Substitutions in a minibinder against a DUF6036 domain protein

The binder covered an elongated surface of a DUF6036 domain-containing protein from a Nitrospirota bacterium. A loop bearing histidine, isoleucine and aspartate lay at one end, a glycine-rich turn and a charged helix tip in the middle, and a proline and glutamate at the other end. Two helices of the 74-residue binder lay along it.

Target: MEQKILKQFNRIVDFLEKQPEKIELIVIGGLARYFYNLPRHTIDIDAEIKCSSSVYEKLYNFCQKANILINIGENISGWGIIPLPEGYRKRATTIKETSNLSIKVLSPIDYVFSKLARGTEQDIHDALDVCRHFKISQDAIQKHLSLVKLPLDPESRFFIERLEIFKEKLTSK

Starting binder: MTLEERYAEVRRLYFEALKEYDRLEKALQEAEETDGWTDEDYRRLHEYADLKDYLRWLRKELRRIWRLMQREAQ

Here is the predicted structure of the unmutated complex.
């Protein structure tokens, strides 16, 4: 059964494959769940892209005309108030490689940290689902925390508190 | 209003907007499970897109206010 979001993603991939430059794409958010074999219904395509500004502008215009909702940019670590763990691009796993297009998905533990960085009730639920699916332990999370370059501001303390509560939730179920 | 009070207010707005964003996302996910989007569903879609921009703005504003607070603290 093919989902609407996967059809829309394939249209983006087809568009990018025709561009005259090398492009790197890292799938994140709800779309990443499909590549984890743990799908959750999602309505927009979230990704990091490395490409020229010209290609990005063409992609944006293509998606706008096709009514494809996107949240795609150059530096996903800067989207939240807490950055992603350092090295997330290297940890991302390959979905597809063509002559000019590399498509990867955010590693499950980096996905978990992306959800904890925002930390809504739904985000916590998503992080729990992925941790349980991939058997990510409380200890693995604690170890991975050392890769987060915490800003020198109050949001870092709030993040740490959220992470401690999350670890308790993970071990109590 | 002090910079500390402004920081707290912008922070409150950010997390309130996040709650609304999640609520709209869930409503839109439920709508996609049906074969027919209503006018209300399309209105929610536009609100959802607007909230994305608003959240980015609030995050930048939090960082801006924090930097000002650091300069005042010497």
């Amino acid at each position: 059964m093919e989902q609407k979001i996967l059809k829309q993603f394939n249209r983006i991939v087809d568009f990018l494959e025709k561009q005259p430059e090398k492009i790197e794409l890292i799938v994140i958010g709800g779309l990443a769940r499909y590549f984890y074999n743990l799908p959750r219904h999602t309505i927009d395509i979230d990704a990091e892209i490395k490409c020229s500004s010209s290609v990005y502008e063409k992609l944006y215009n293509f998606c706008q005309k096709a009514n494809i909702l996107i949240n795609i940019g150059e530096n996903i670590s800067g989207w939240g108030i807490i950055p992603l763990p350092e090295g997330y691009r290297k940890r991302a796993t390959t979905i597809k490689e063509t002559s000019n297009l590399s498509i990867k998905v955010l590693s499950p533990i980096d996905y978990v940290f992306s959800k904890l960085a925002r930390g809504t009730e739904q985000d916590i639920h998503d992080a729990l689902d992925v941790c349980r699916h991939f058997k990510i332990s409380q200890d693995a999370i604690q170890k991975h925390l050392s890769l987060v370059k915490l800003p020198l501001d109050p949001e870092s303390r709030f993040f740490i508190e959220r992470l401690e509560i999350f670890k308790e939730k993970l071990t109590s179920k | 209003m002090t910079l500390e009070e402004r920081y707290a207010e912008v922070r409150r707005l950010y997390f309130e907007a996040l709650k609304e964003y999640d609520r709209l996302e869930k409503a839109l996910q439920e709508a996609e499970e049906t074969d027919g989007w209503t006018d209300e569903d399309y209105r929610r879609l536009h609100e959802y897109a607007d909230l994305k921009d608003y959240l980015r703005w609030l995050r930048k504003e939090l960082r801006r206010i924090w930097r000002l607070m650091q300069r005042e603290a010497q």

Every structure and outcome here was computed, and none was measured. Each step made substitutions in the parent, the best binder so far, and was judged against it.

The first step, Tyr48Leu+Lys52Tyr, replaced a tyrosine that lay against target Ile43 and hydrogen-bonded to Asp44, and a lysine salt-bridged to that aspartate. The pair was predicted to be tolerated, and the parent stayed. Leu48 only grazed target Leu69, and Tyr52 brushed Asn71 and Trp79. Binder Trp37 settled against Ile43, perhaps offsetting the losses.

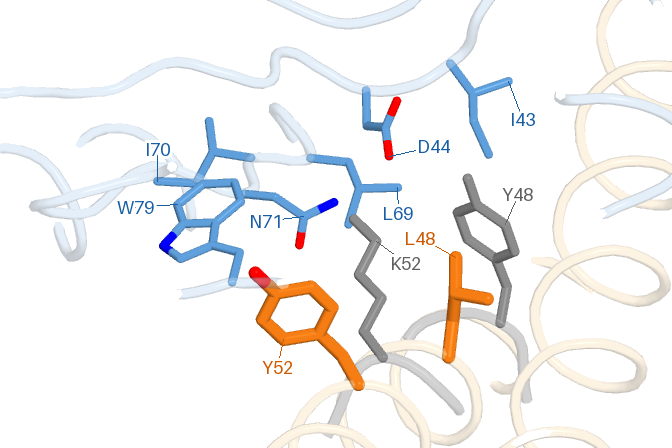
Tyr48Leu and Lys52Tyr near target Ile43, Asp44, Leu69, Asn71 and Trp79, with old side chains gray, new ones orange and target residues blue. These views use one predicted model apiece and draw its polar contacts as dashes; the text counts only contacts that most of the models share.

In Arg11Val+Arg56Ser, the first arginine had contacted target Phe158 and paired with Glu155, while the second had hydrogen-bonded to Asn71. The variant came out behind in the prediction, with no reliable placement on the target. Valine cannot hydrogen-bond to Glu155 through its side chain, which may have mattered.

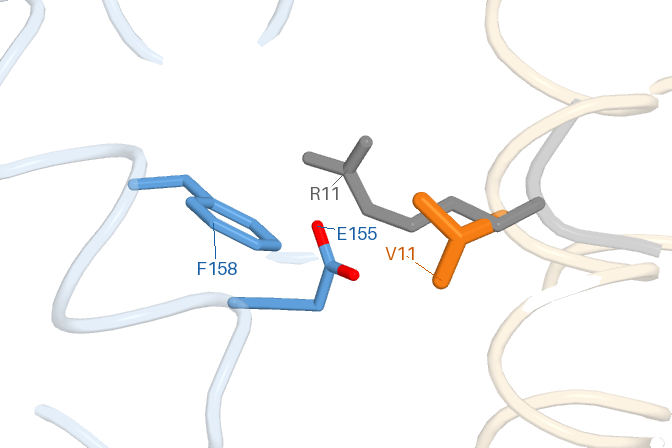
Arg11Val with target Glu155 and Phe158.

Glu25Lys+Arg63Ile changed a glutamate close to the like charge of target Asp44, and an arginine bonded to the Gly80 backbone. This was expected to hurt. Lys25 scarcely reached Thr42 or Asp44 and Ile63 made no lasting contact, so a backbone bond was apparently surrendered without a salt bridge in return.

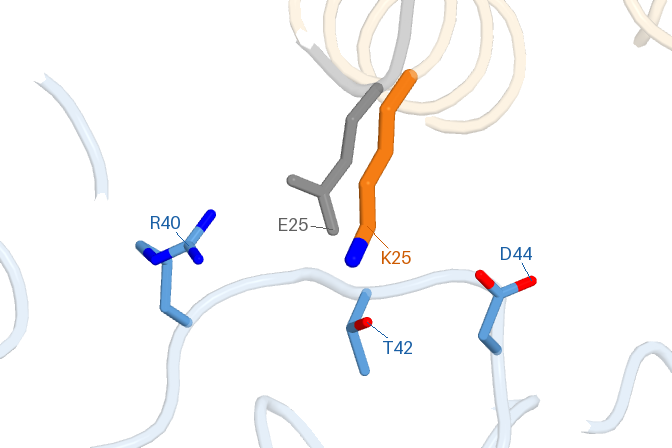
Glu25Lys with target Arg40, Thr42 and Asp44.

Tyr7Leu+Arg11Lys altered two partners of target Glu155, the tyrosine also resting on Pro154. It was predicted to be severely damaging, and no dependable complex emerged. Since lysine kept the charge, losing the tyrosine's ring and hydroxyl was a plausible cause, though this was not isolated.

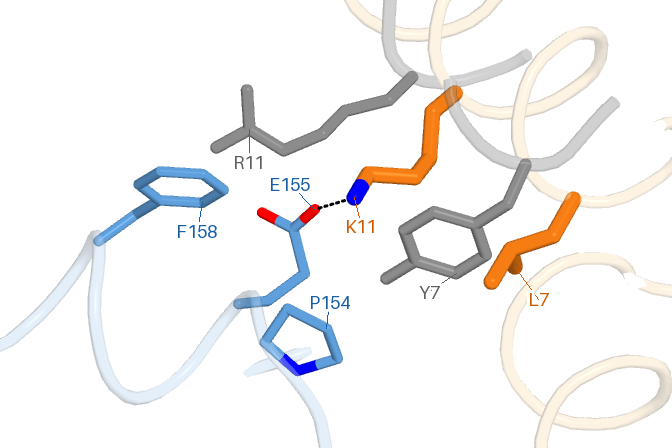
Tyr7Leu and Arg11Lys with target Pro154, Glu155 and Phe158.

Next came Leu28Arg+Leu45Val, at leucines that touched target Ile43 and Leu69 respectively. This fell far behind in the prediction, and its position on the target was uncertain. A charge beside Ile43 and a shorter side chain beside Leu69 could each have spoiled the nonpolar packing.

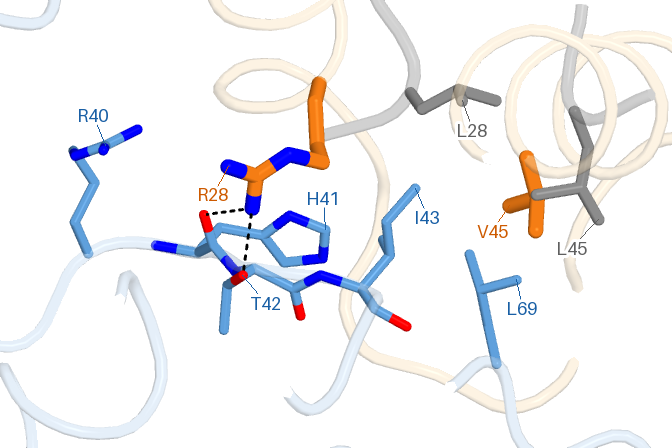
Leu28Arg and Leu45Val with target His41, Ile43 and Leu69.

Phe15Tyr+Ala49Ile involved a phenylalanine that skimmed target Ile81, Arg118, Glu155 and Arg162, and an alanine with no persistent contact. The pair came out ahead in the prediction and became the parent. The Tyr15 hydroxyl bonded to Arg162 and Ile49 reached Leu69, although binder Arg56 let go of Asn71. Both larger side chains probably bridged gaps.

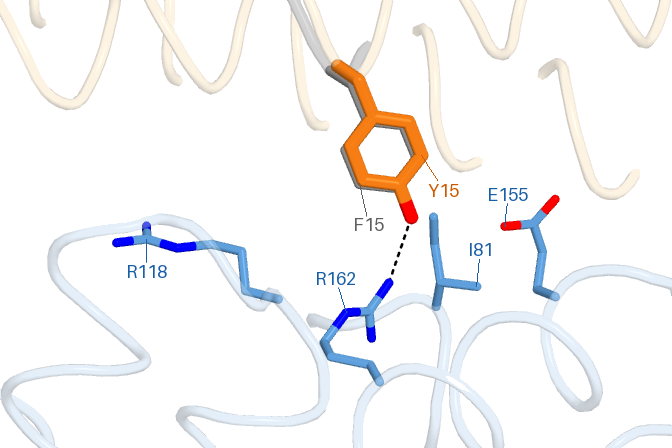
Phe15Tyr with target Ile81, Arg118, Glu155 and Arg162.

Arg23Ile+Gln70Glu changed two residues that did not consistently touch the target. The prediction was essentially level, and the parent was kept. Ile23 stayed clear and Glu70 merely brushed target Leu152, as suited peripheral positions.

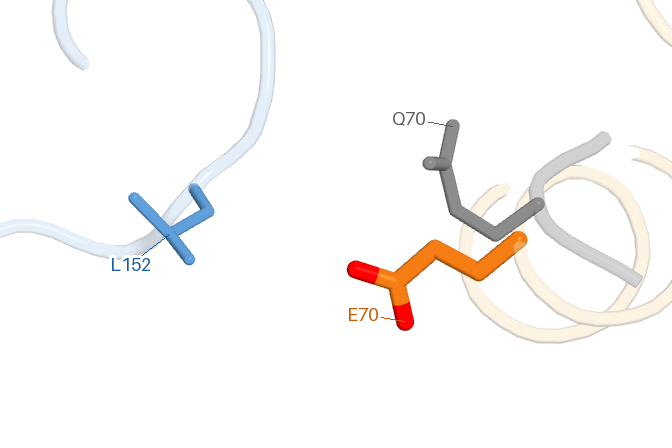
Gln70Glu with target Leu152.

With Leu18Tyr+Glu25His, the run replaced a leucine lying on target Arg118 and Thr120, and the glutamate near Asp44. The result was predicted to be damaging. Tyr18 bonded to Arg118, and His25 bonded to Thr42 and touched Ile43. However, position 18 lost Thr120, binder Asp22 stopped packing there, and binder Glu33 left His41. The rings may have gained contacts at their neighbours' expense.

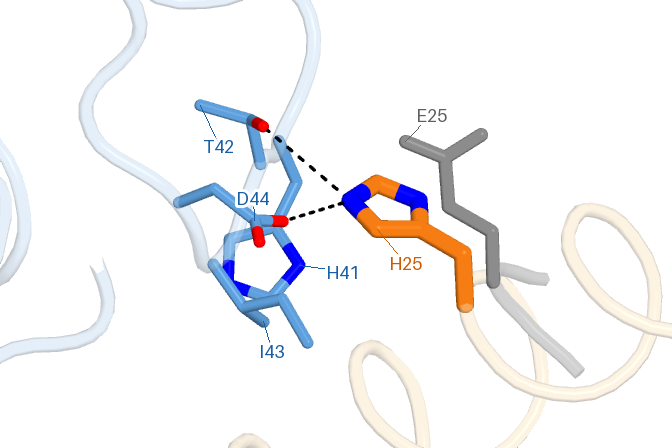
Glu25His with target His41, Thr42, Ile43 and Asp44.

Leu18Lys+Arg59Tyr took that leucine along with an arginine that lay across target Trp79, Gly80 and Ile81 and bonded to the turn's backbone. It was expected to hurt badly, and no convincing docking was found. Lysine may have been repelled by Arg118, or the rigid tyrosine may have fitted the turn poorly.

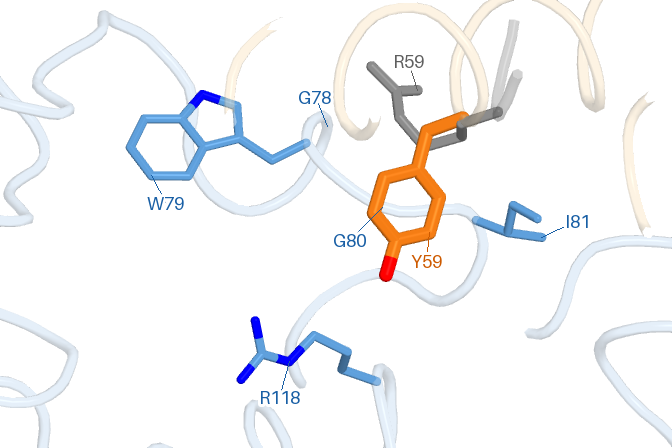
Arg59Tyr with target Gly78, Trp79, Gly80, Ile81 and Arg118.

Arg11Ser+Gln29Asp exchanged the arginine paired with target Glu155 but close to Arg162, and a glutamine that touched His41 and bonded to its backbone. Predicted to be advantageous, it became the parent. Asp29 formed a salt bridge with Arg40, contacted His41 and Thr42, and bonded to the Ile43 backbone. Ser11 hydrogen-bonded to Glu155, as binder Tyr15 now did. Better charge matching at both ends was a likely reason, and position 11 evidently did not require arginine.

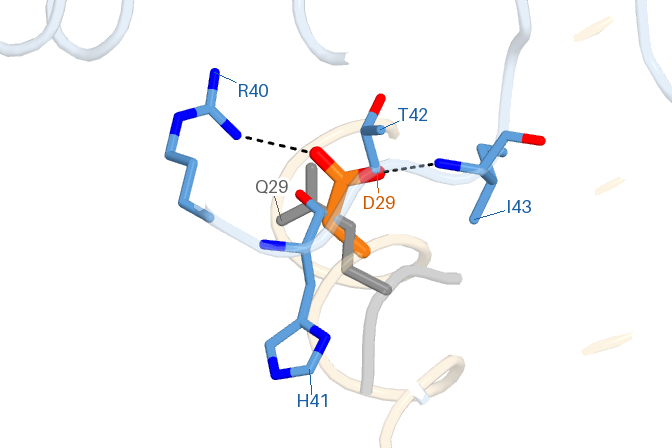
Gln29Asp with target Arg40, His41, Thr42 and Ile43.

In Lys26Val+Glu33Gly, the lysine had just reached target Gln122, and the glutamate had rested on and bonded to His41. The change was expected to help and was carried forward. Val26 sat against Gln122, while Gly33 almost lost touch with His41. The compact valine may have seated better, but the contacts offered no reason for glycine to help.

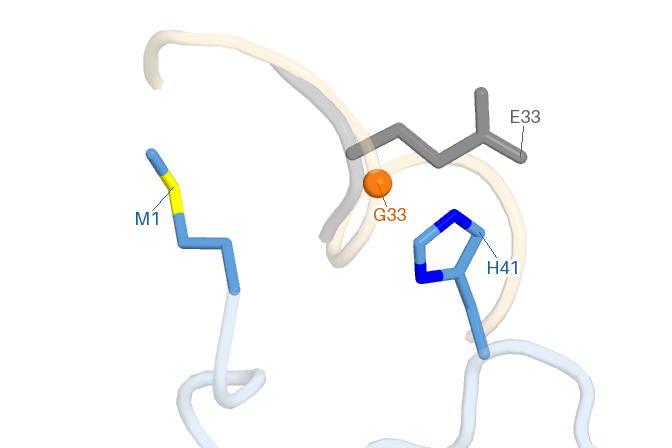
Glu33Gly with target Met1 and His41.

Asp22Asn+Arg59Glu altered an aspartate bonded to target Thr120 and the Gln122 backbone, near Asp123, together with the arginine on the turn. The pair came out behind in the prediction. Asn22 held Thr120 but lost Gln122, Glu59 retained only Ile81, and binder Lys52 lost a bond to Asn71. Either lost backbone bond might have been responsible.

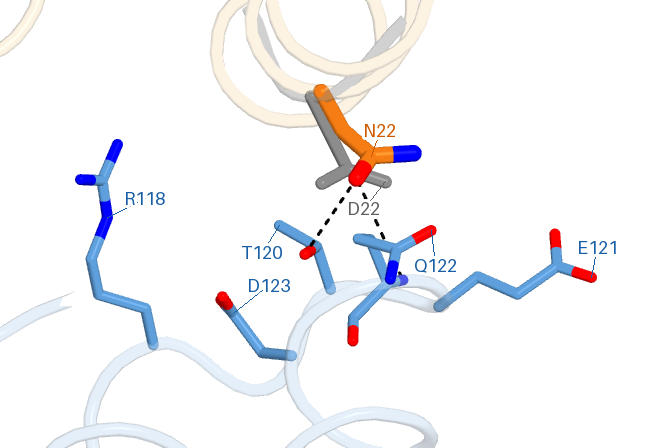
Asp22Asn with target Arg118, Thr120, Gln122 and Asp123.

Leu55Val+Arg59Glu combined the same arginine substitution with one at a leucine lacking stable target contact. It was predicted to be tolerated, without displacing the parent. Val55 stayed off the target and Glu59 again touched only Ile81, suggesting that the arginine's bond to the Trp79 backbone was dispensable.

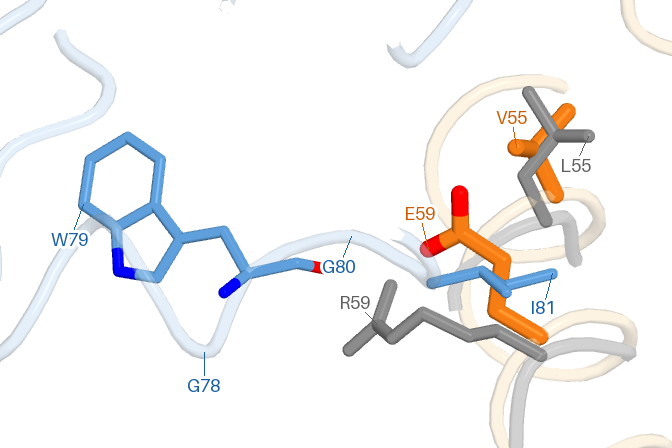
Leu55Val and Arg59Glu with target Gly78, Trp79, Gly80 and Ile81.

Asp22Asn+Thr34Lys paired the change beside target Thr120 with one at a loop threonine making no regular contact. The prediction put it behind. Lys34 gained nothing, and the bonds to the Gln122 backbone and Asn71 again disappeared. This pointed to Asn22 as the shared liability, perhaps because a carboxylate accepts a backbone hydrogen bond better than an amide does.

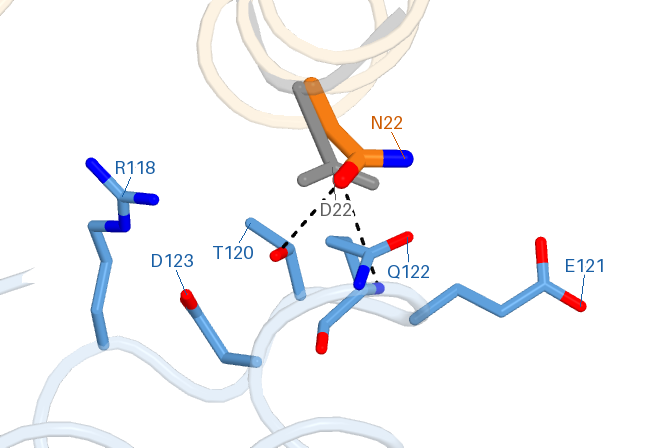
Asp22Asn with target Thr120, Glu121, Gln122 and Asp123.

Arg59Glu+Ile65Leu changed the arginine on the turn and an isoleucine that did not engage the target. The prediction hardly moved, so the parent remained. Leu65 found no partner and Glu59 kept target Ile81, supporting the view that position 59 needed no positive charge.

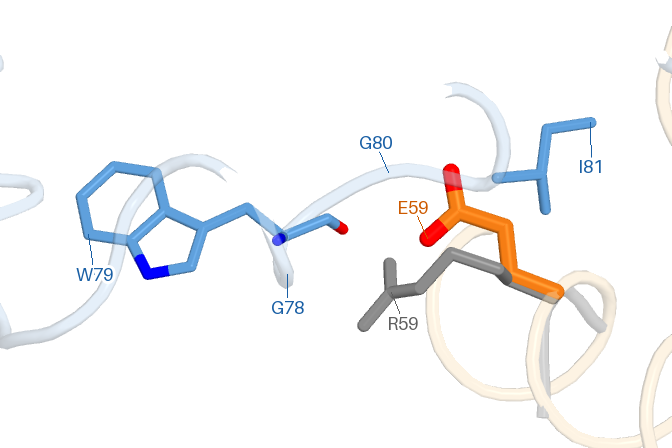
Arg59Glu with target Trp79, Gly80 and Ile81.

Leu18Val+Arg59His replaced the leucine on target Arg118 and Thr120, and the same arginine. This was predicted to be damaging. His59 touched Gly80 and Ile81, Val18 reached only Arg118, and binder Asp22 lost its Gln122 bond. Valine was probably too short, although a ring at 59 could also have contributed.

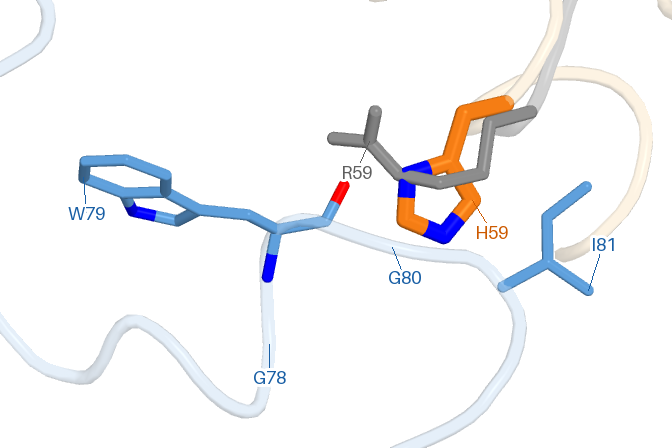
Arg59His with target Gly78, Trp79, Gly80 and Ile81.

The best design carried Arg11Ser+Phe15Tyr+Lys26Val+Gln29Asp+Glu33Gly+Ala49Ile. It came out far ahead of the start in the prediction, with a confidently modelled interface.

Final binder: MTLEERYAEVSRLYYEALKEYDRLEVALDEAEGTDGWTDEDYRRLHEYIDLKDYLRWLRKELRRIWRLMQREAQ

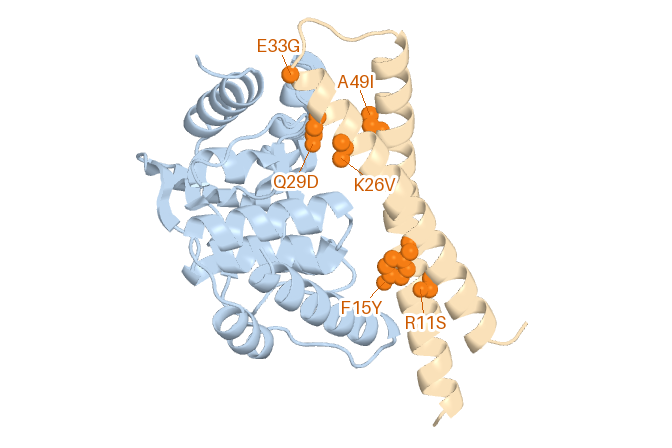
The final complex, with the target pale blue, the binder pale orange and side chains that differ from the start as orange spheres.

Because substitutions came in pairs, preferences at single positions remained inferences. At one end, the predictions favored binder tyrosines at 7 and 15 and a small polar residue at 11 around target Glu155, with Trp66 on Leu152 through Pro154. In the middle they favored Leu18 spanning target Arg118 and Thr120, Asp22 bonding to Thr120 and Gln122, and a compact nonpolar residue at 26, while Arg63 held the Gly80 backbone. At the other end they favored an acid at 29 facing target Arg40, and Leu28 against Ile43. Leu45 and Ile49 were retained, though their contacts with target Leu69 did not persist in the final model.

The predictions tolerated glutamate at 59 and the changes tried at 48 and 52. They disfavored variants that replaced Tyr7 or Leu18, neutralized Asp22, put lysine or histidine at 25, charged position 28 or placed a ring at 59.